Researcher: The target is a PRC-barrel domain-containing protein from Actinomycetes: METENYPTLIDLDDTTLTLANPLEDIRGEKVYDREGHEIGNVDGLLVDEQENRVRFLRIGSGGFLGLGKTKRLIPVDAITRREAGEVHIDRTKDNVAGSSPYDPELENAPEYYAGLYGYYGYMPFWAPGYAPRGRW

The starting binder is a nanobody: QGQLVESGGGLVQPGGSLRLSCADAGDIRRIFMMAWYRQAPGKERELVARIFYNGQIEYADFVKGRFTISRDNAKSTLYLQMNSLKPEDTAMYYCARLTLGKGGRFKEYWGQGTRVTVSA

Predicted starting complex, target first:
């Protein structure tokens, strides 16, 4: 089966969209890697307009990754647990640092997003056979 | 692009083992993920295991360590080693391949299936 086009992702900061689950609004929370290293804060969220679900965390370069001003996206599929103010992911700091930088100036970059899912080893949310992991 | 051909199914006693193979004649350079699914009569098709191109592997909860998925890229073959088989594992088993096309579109390829029967 061949899918339609992927759904548009938008920055939650740039929209009045209401999230299907308001608890997904985790902007500002600290992010920790699989080994317990702090890797940054959630400085933005990319939201799927079709289902009003958060699909990616944007990680600010608060010095922990050593990447200067470049931003990284992490699929929410990587989240293993949440605690007050903390987001824990199932990938390492080095794994995140090695991902392709996010460029917000690129319009409709489906190859970038699909490549990011392939890099981390998660099903893209618009692919056949996608099943949401449990709640986080 | 090409068809997937499963083999290795059969009749086995409870507690037995089978090794399923899936030959893939298509272009492997665009493979995003390969998977085994199963479908018992009267039930919906369900994921058994999948392996992503980067090597990450996911198993359905019911596998509980009994099955192992692997891929031999040189032979373009996907495997499912099935141990400690139970009557509940009786089903038609299908190999699937997901390829990434232009524009971020995915294309799904399916084999014809191989039957696994686990009975006393």
């Amino acid at each position: 089966m061949e899918t339609e086009n992927y759904p548009t992702l938008i920055d939650l900061d740039d929209t009045t969209l209401t999230l299907a689950n308001p608890l997904e609004d985790i902007r500002g929370e600290k992010v920790y890697d699989r080994e317990g290293h702090e890797i940054g804060n959630v400085d933005g969220l990319l939201v799927d307009e079709q289902e009003n679900r958060v699909r990616f965390l944007r990680i600010g370069s608060g010095g922990f990754l050593g990447l200067g001003k470049t931003k990284r996206l992490i699929p929410v599929d990587a989240i293993t647990r949440r605690e007050a103010g903390e987001v824990h992911i199932d990938r390492t700091k080095d794994n995140v640092a090695g991902s392709s930088p996010y460029d917000p100036e690129l319009e409709n970059a489906p190859e970038y997003y699909a490549g990011l899912y392939g890099y981390y080893g998660y099903m893209p949310f618009w692919a056949p056979g996608y099943a949401p992991r449990g709640r986080w | 692009q090409g068809q997937l051909v499963e083999s290795g199914g059969g009749l086995v006693q409870p507690g037995g083992s089978l090794r399923l193979s899936c030959a893939d004649a298509g272009d492997i350079r665009r493979i995003f993920m390969m998977a085994w699914y199963r479908q018992a009569p009267g039930k919906e098709r369900e994921l058994v295991a999948r392996i992503f191109y980067n090597g990450q592997i996911e198993y359905a909860d019911f596998v509980k360590g009994r099955f192992t998925i692997s891929r031999d890229n040189a032979k373009s073959t996907l495997y499912l080693q099935m141990n400690s088989l139970k009557p509940e594992d009786t089903a038609m088993y299908y190999c699937a391949r997901l390829t990434l096309g232009k524009g971020g579109r995915f294309k799904e390829y399916w084999g014809q299936g191989t039957r696994v029967t686990v009975s006393a």

How does it sit on the target?

Modeller: The structures and binding effects here, however plausible, are computed rather than measured. Numbering runs sequentially along each chain, without an antibody scheme.

The binder mainly covers a target helix and the loop after it. In CDR1, Phe32 rests against target Tyr117, Gly118 and Pro124. In CDR2, Phe52 lies along target Gly121, Tyr122 and Met123, while Asn54 hydrogen-bonds to the backbone of target Tyr119. Binder Met33, Arg50 and Leu98 also gather around Met123. In CDR3, Phe106 meets target Pro124, Trp126 and Ala127, and that loop also reaches the target's N-terminal tail.

Researcher: With the binder swap G103K, is binding tightened or loosened?

Modeller: Seemingly neither, in the prediction. Lysine keeps the backbone hydrogen bond that glycine makes from CDR3 to target Glu111, but forms no salt bridge with it. Nearby, hydrogen bonds from binder Arg105 to target Asn5 and from binder Phe106 to target Thr3 drop out. The start remains the working design.

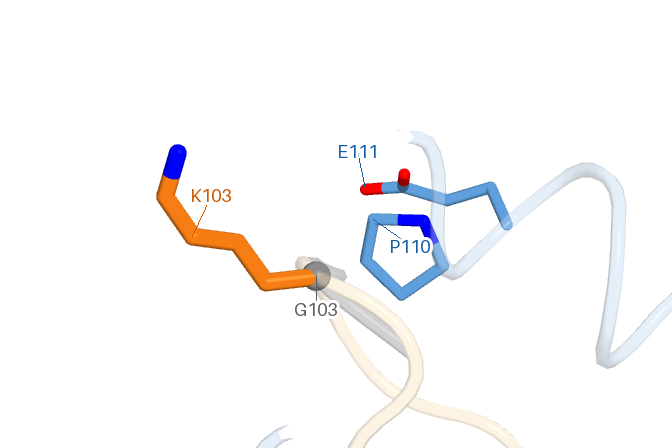
G103K is shown beside target Pro110 and Glu111, with the old side chain gray, the new one orange and target residues blue. Here and below, any dashes link polar atoms that lie close in one sampled model; the discussion ignores those that don't recur across predictions.

Researcher: Is F52I/L100V an upgrade over the working design?

Modeller: No, it's predicted to be a sideways move. Binder Ile52 still meets target Gly121 and Met123 but misses Tyr122, and the shorter Val100 in CDR3 only grazes target Ala114. Binder Leu98 also leaves Met123, and some hydrogen bonds to the target's tail go. Those losses appear tolerable, but neither swap is kept.

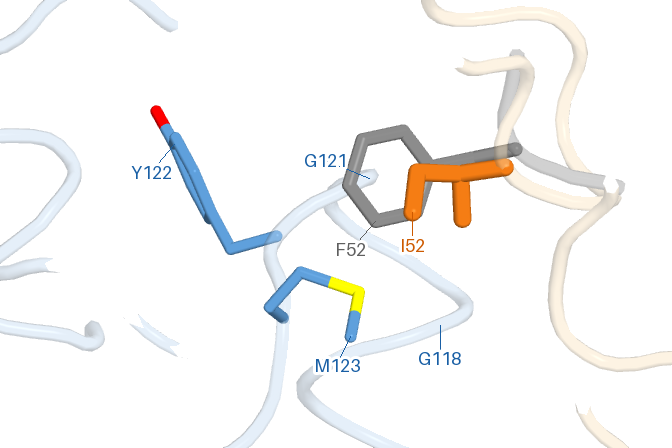
F52I is shown with target Gly118, Gly121, Tyr122 and Met123.

Researcher: Is the G104A variant better, worse or the same for binding?

Modeller: Better, by prediction. This CDR3 position keeps its backbone hydrogen bond to target Trp126, and the added methyl group settles against target Pro110. It probably covers a small nonpolar patch that glycine leaves open, and alanine may also stiffen the loop. G104A joins the working design.

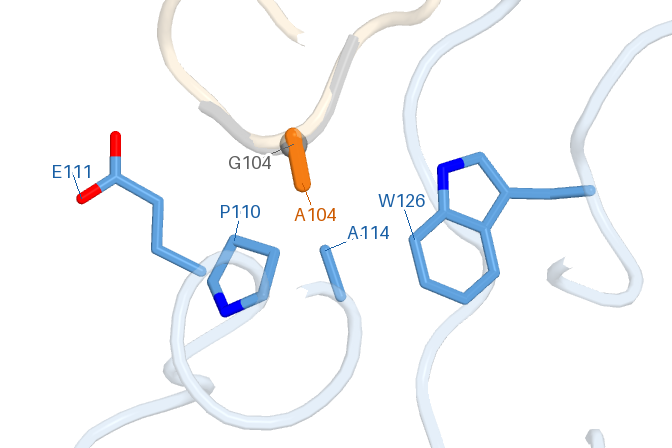
G104A is shown among target Pro110, Glu111, Ala114 and Trp126.

Researcher: Does Q56I/A104G tighten binding or loosen it?

Modeller: It loosens it, by the look of the model. In CDR2, Ile56 keeps glutamine's contact with target Gly121 and adds Tyr120, while binder Asn54 gains a hydrogen bond to the backbone of target Gly118. But returning to Gly104 gives up target Pro110. Since alanine helps on its own, its removal is the likely cost, though the effect of Ile56 isn't isolated. The working design stands.

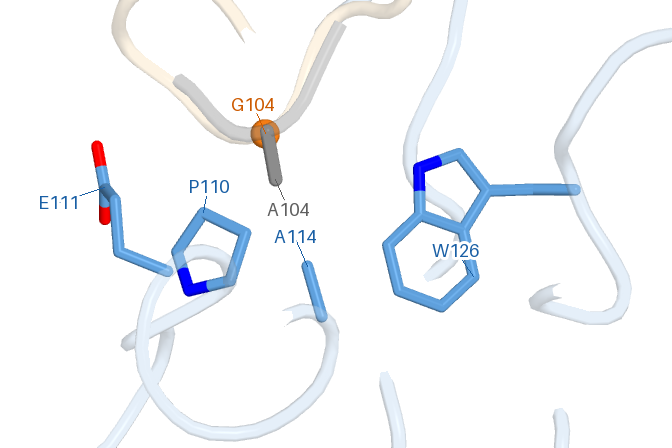
A104G is shown with target Pro110, Glu111, Ala114 and Trp126.

Researcher: Would F52W/R105I be an upgrade?

Modeller: No, it's a large predicted downgrade. In the working design, Phe52 lies along target Gly121 to Met123, and Arg105 hydrogen-bonds to target Asn5. The variant can't be placed reliably, so its contacts are unknown. Tryptophan may be too bulky for that spot, and isoleucine's side chain can't hydrogen-bond, but either swap could be responsible.

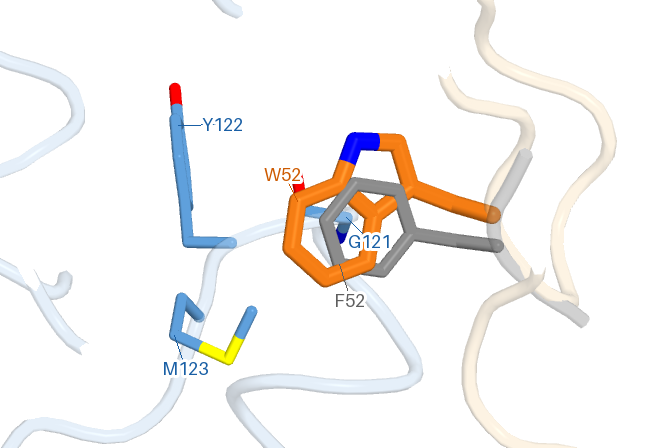
F52W is shown beside target Gly121, Tyr122 and Met123.

Researcher: How does F32S/Q56L compare: better, worse or the same?

Modeller: Far worse, as computed, and with no trustworthy binding arrangement. Binder Phe32 ordinarily covers target Tyr117, Gly118 and Pro124, and binder Gln56 touches target Gly121. A small, polar serine would plausibly leave the ring's patch uncovered, although the leucine may contribute too.

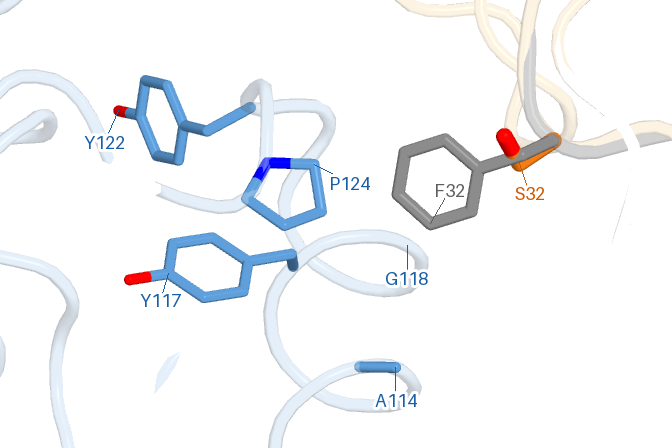
F32S is shown with target Ala114, Tyr117, Gly118, Tyr122 and Pro124, with the variant laid onto the earlier design's pose.

Researcher: With R105T/F106Y, is the hold tightened or loosened?

Modeller: Greatly loosened, the prediction suggests. In CDR3, Thr105 trades arginine's hydrogen bond to target Asn5 for one to Glu2, and leans on Glu2 and Thr3. Binder Tyr106 still meets target Pro124, Trp126 and Ala127, but loses the backbone hydrogen bond with Thr3, and binder Leu100 leaves target Ala114. The added hydroxyl may sit poorly in these nonpolar surroundings, but its effect can't be separated from the threonine's.

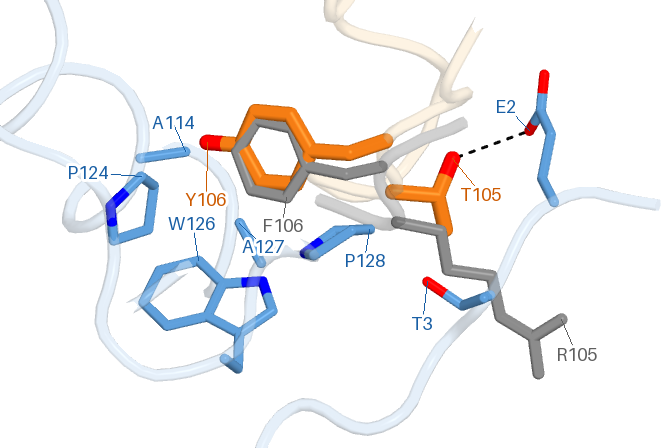
R105T/F106Y is shown with target residues including Glu2, Thr3, Pro124, Trp126 and Ala127.

Researcher: Is R29S an upgrade for binding?

Modeller: No, it's modelled as a sideways move. Neither arginine nor serine at this CDR1 position makes lasting contact with the target, which probably explains why removing the charge matters so little. The working design keeps Arg29.

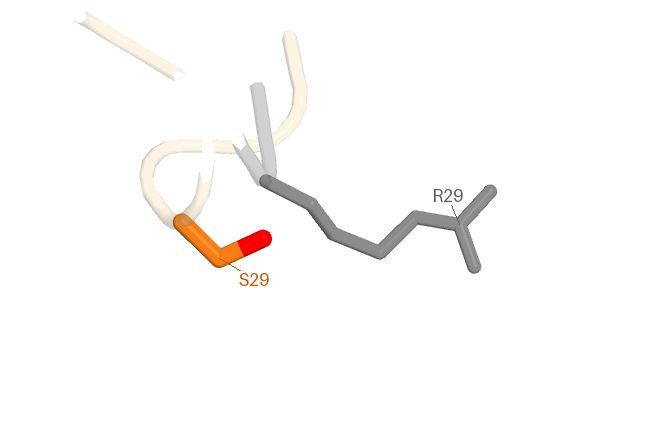
R29S is shown with no target residue close enough to be drawn.

Researcher: Is G103Q better, worse or the same as the working design?

Modeller: About the same in predicted binding. In this comparison, binder Gly103 only brushes target Pro110 and Glu111. Glutamine does likewise and also skims target Asn5, while binder Lys107 picks up target Glu2. The longer side chain seems to find nothing firm to hold, and it isn't kept.

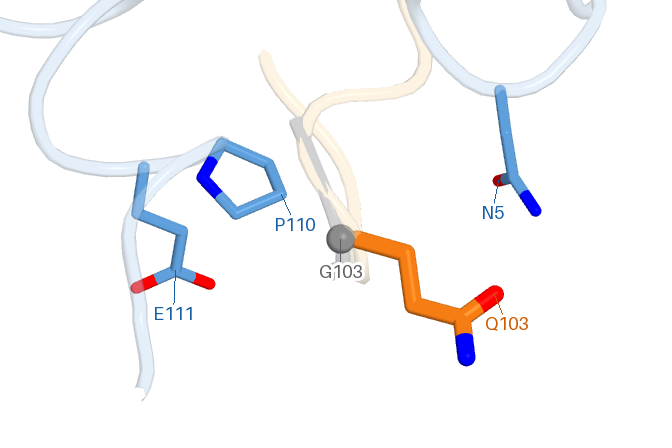
G103Q is shown near target Asn5, Pro110 and Glu111.

Researcher: With F52L/Q56E, does binding tighten or loosen?

Modeller: It loosens, going by the model. Binder Leu52 retains the contacts with target Gly121, Tyr122 and Met123, and binder Glu56 still touches Gly121. Elsewhere, binder Leu98 loses target Met123 and binder Phe106 gains target Pro128. These shifts don't readily explain the drop. Since isoleucine is tolerated at 52, the new charge at 56 is a suspect, but an unproven one.

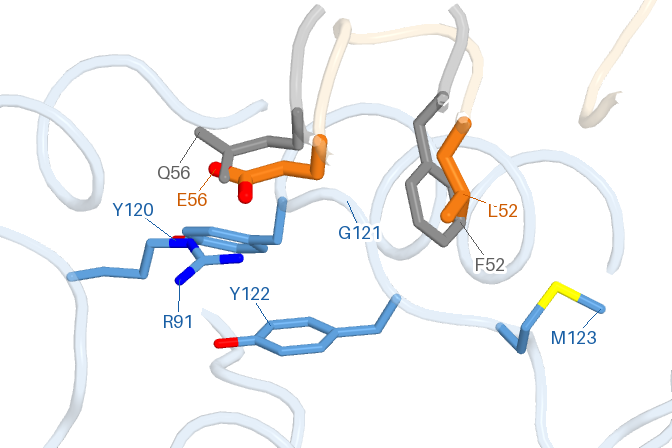
F52L/Q56E is shown with target Arg91 and Tyr120 through Met123.

Researcher: Is I28T/Y53I an upgrade over the working design?

Modeller: Yes, it's a predicted upgrade. Position 28 in CDR1 has no stable target contact before or after. In CDR2, Tyr53 has none either, and Ile53 just grazes target Gly118. The gains lie elsewhere: binder Asn54 adds a hydrogen bond to the backbone of target Tyr120, binder Gln56 meets target Arg91, and binder Lys107 meets target Glu2. The swaps may help neighbouring residues seat themselves, though neither can be credited alone. Both carry forward.

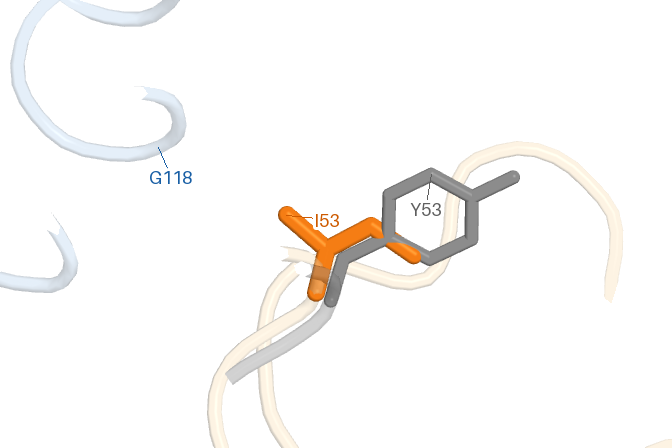
Y53I is shown beside target Gly118.

Researcher: Does F52R/N54P come out better, worse or the same?

Modeller: Far worse in the prediction, which gives no dependable placement. The swaps put a charge where binder Phe52 lies against target Gly121 to Met123, and remove the amide that binder Asn54 offers to the backbone of target Tyr119 and Tyr120. Proline can't donate such hydrogen bonds and may distort CDR2, so both swaps are plausible causes.

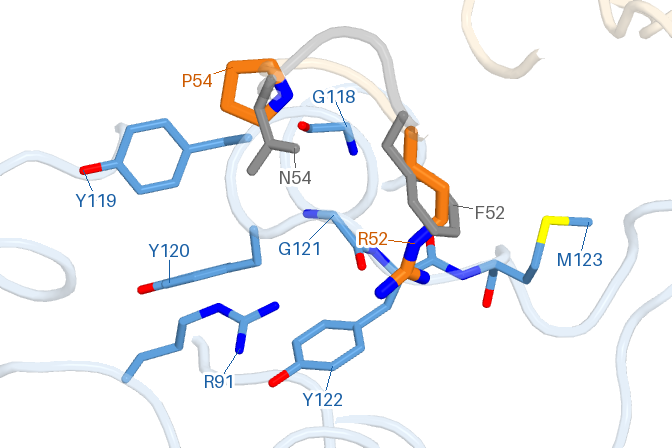
F52R/N54P is shown with target Arg91 and Gly118 through Met123, with the variant laid onto the earlier design's pose.

Researcher: Is binding tightened or loosened by G103Y?

Modeller: Apparently neither, as modelled. Binder Gly103's backbone hydrogen bond to target Glu111 gives way to a glancing touch from tyrosine. Like lysine and glutamine, the ring seems to have room here but little to gain. Glycine stays.

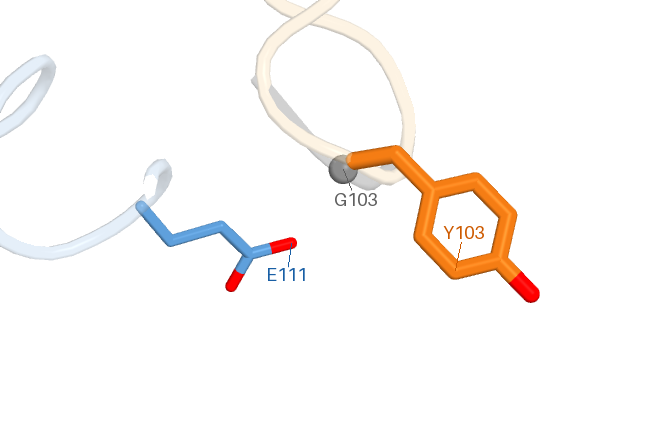
G103Y is shown next to target Glu111.

Researcher: Does F32Y/F106T count as an upgrade?

Modeller: No, it's expected to be a steep downgrade, and how the variant sits is uncertain. Binder Phe32 and Phe106 ordinarily share target Pro124, with the first also covering Tyr117 and Gly118, and the second Trp126 and Ala127. Adding a hydroxyl to one ring and replacing the other with a small polar group probably disrupts that cluster, though the blame can't be divided.

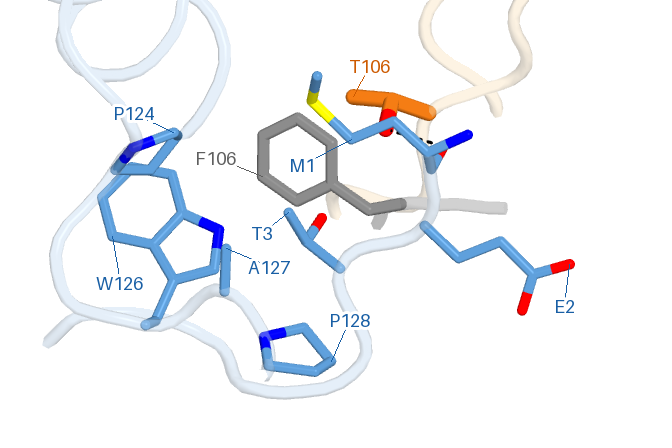
F106T is shown with target residues including Thr3, Pro124, Trp126, Ala127 and Pro128.

Researcher: Is the R30N/E108M variant better, worse or the same?

Modeller: Better, according to the prediction. Position 30 in CDR1 makes no persistent target contact either way. In CDR3, Met108 stays against target Pro128 but lacks glutamate's backbone hydrogen bond with target Met1. Binder Phe106 gains target Ala114 and loses its backbone bond with Thr3. Binder Leu98 leaves target Pro128, and binder Gly103 loses its bond to target Glu111. A nonpolar side chain may suit Pro128 better than a charged one, but the contacts are mixed and R30N could contribute. Both swaps enter the working design.

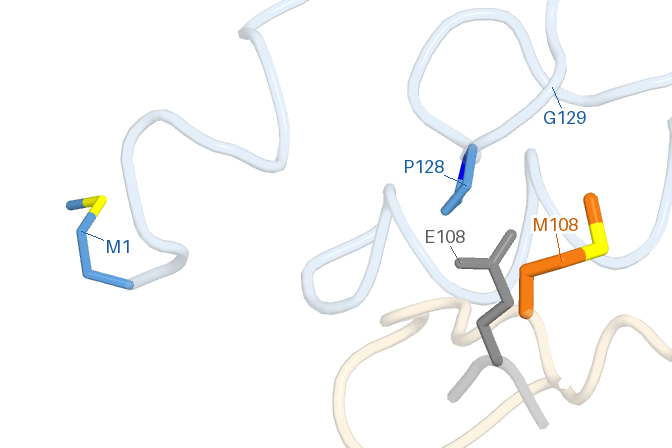
E108M is shown with target Met1, Pro128 and Gly129.

Researcher: With A104M/F106L, is binding tightened or loosened?

Modeller: Sharply loosened, by the look of the prediction. Binder Met104 keeps alanine's contacts with target Pro110 and Trp126 and adds Glu111. Binder Leu106 retains target Pro124, Trp126 and Ala127 but no longer reaches Ala114. Binder Leu100 loses Ala114 too, and binder Met108 comes off target Pro128. More bulk at 104, the missing ring at 106, or both may unseat CDR3. Neither swap is kept.

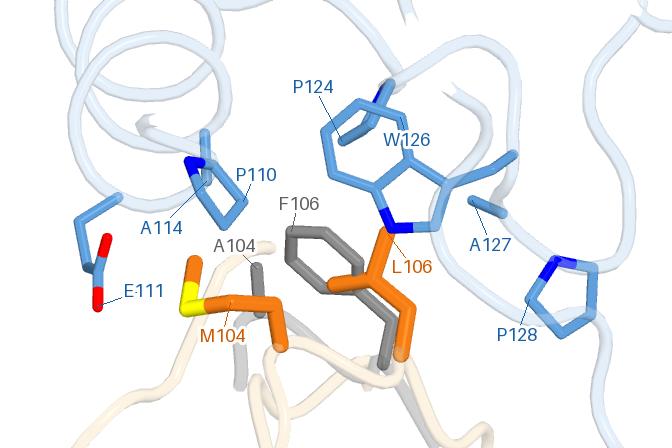
A104M/F106L is shown with target residues including Pro110, Glu111, Ala114, Pro124 and Trp126.

Researcher: Which design ranks highest overall?

Modeller: The one carrying I28T/R30N/Y53I/G104A/E108M. It is predicted to bind far better than the start, and its interface is modelled with confidence.

Its sequence is: QGQLVESGGGLVQPGGSLRLSCADAGDTRNIFMMAWYRQAPGKERELVARIFINGQIEYADFVKGRFTISRDNAKSTLYLQMNSLKPEDTAMYYCARLTLGKGARFKMYWGQGTRVTVSA

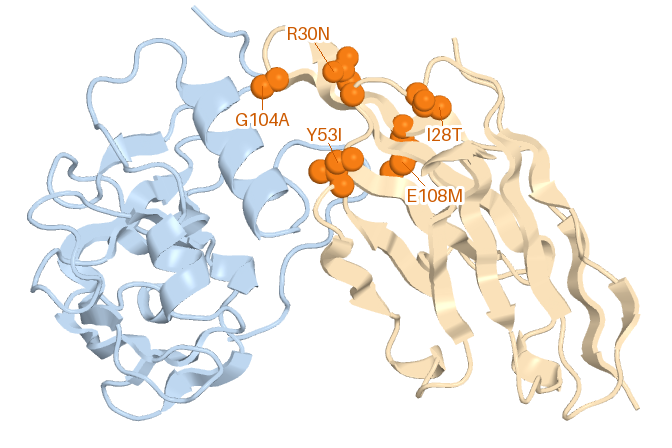
The whole final complex is shown with the target pale blue, the binder pale orange and the side chains that differ from the start as orange spheres.

Researcher: What does this target want from a binder?

Modeller: The predictions favor nonpolar cover over the target's helix and loop, from Pro110 to Pro128. Binder Phe32 and Phe106 flank target Pro124, while binder Met33, Arg50, Phe52 and Leu98 surround target Met123. Binder Asn54 supplies an amide for the target backbone, with a neutral Gln56 nearby.

Alanine at binder position 104, against target Pro110, is the only gain traced to a single swap. Methionine at 108 and isoleucine at 53 are favored together with their partners, Asn30 and Thr28. Hydrogen bonds to the target's tail look dispensable, and the swaps at binder positions 29 and 103 make little difference.

The predictions argue against replacing binder Phe32 or Phe106, putting tryptophan or arginine at 52, or placing proline at 54, although each warning rests on paired swaps. Position 52 can accept isoleucine, but phenylalanine remains the best-supported choice at 32, 52 and 106.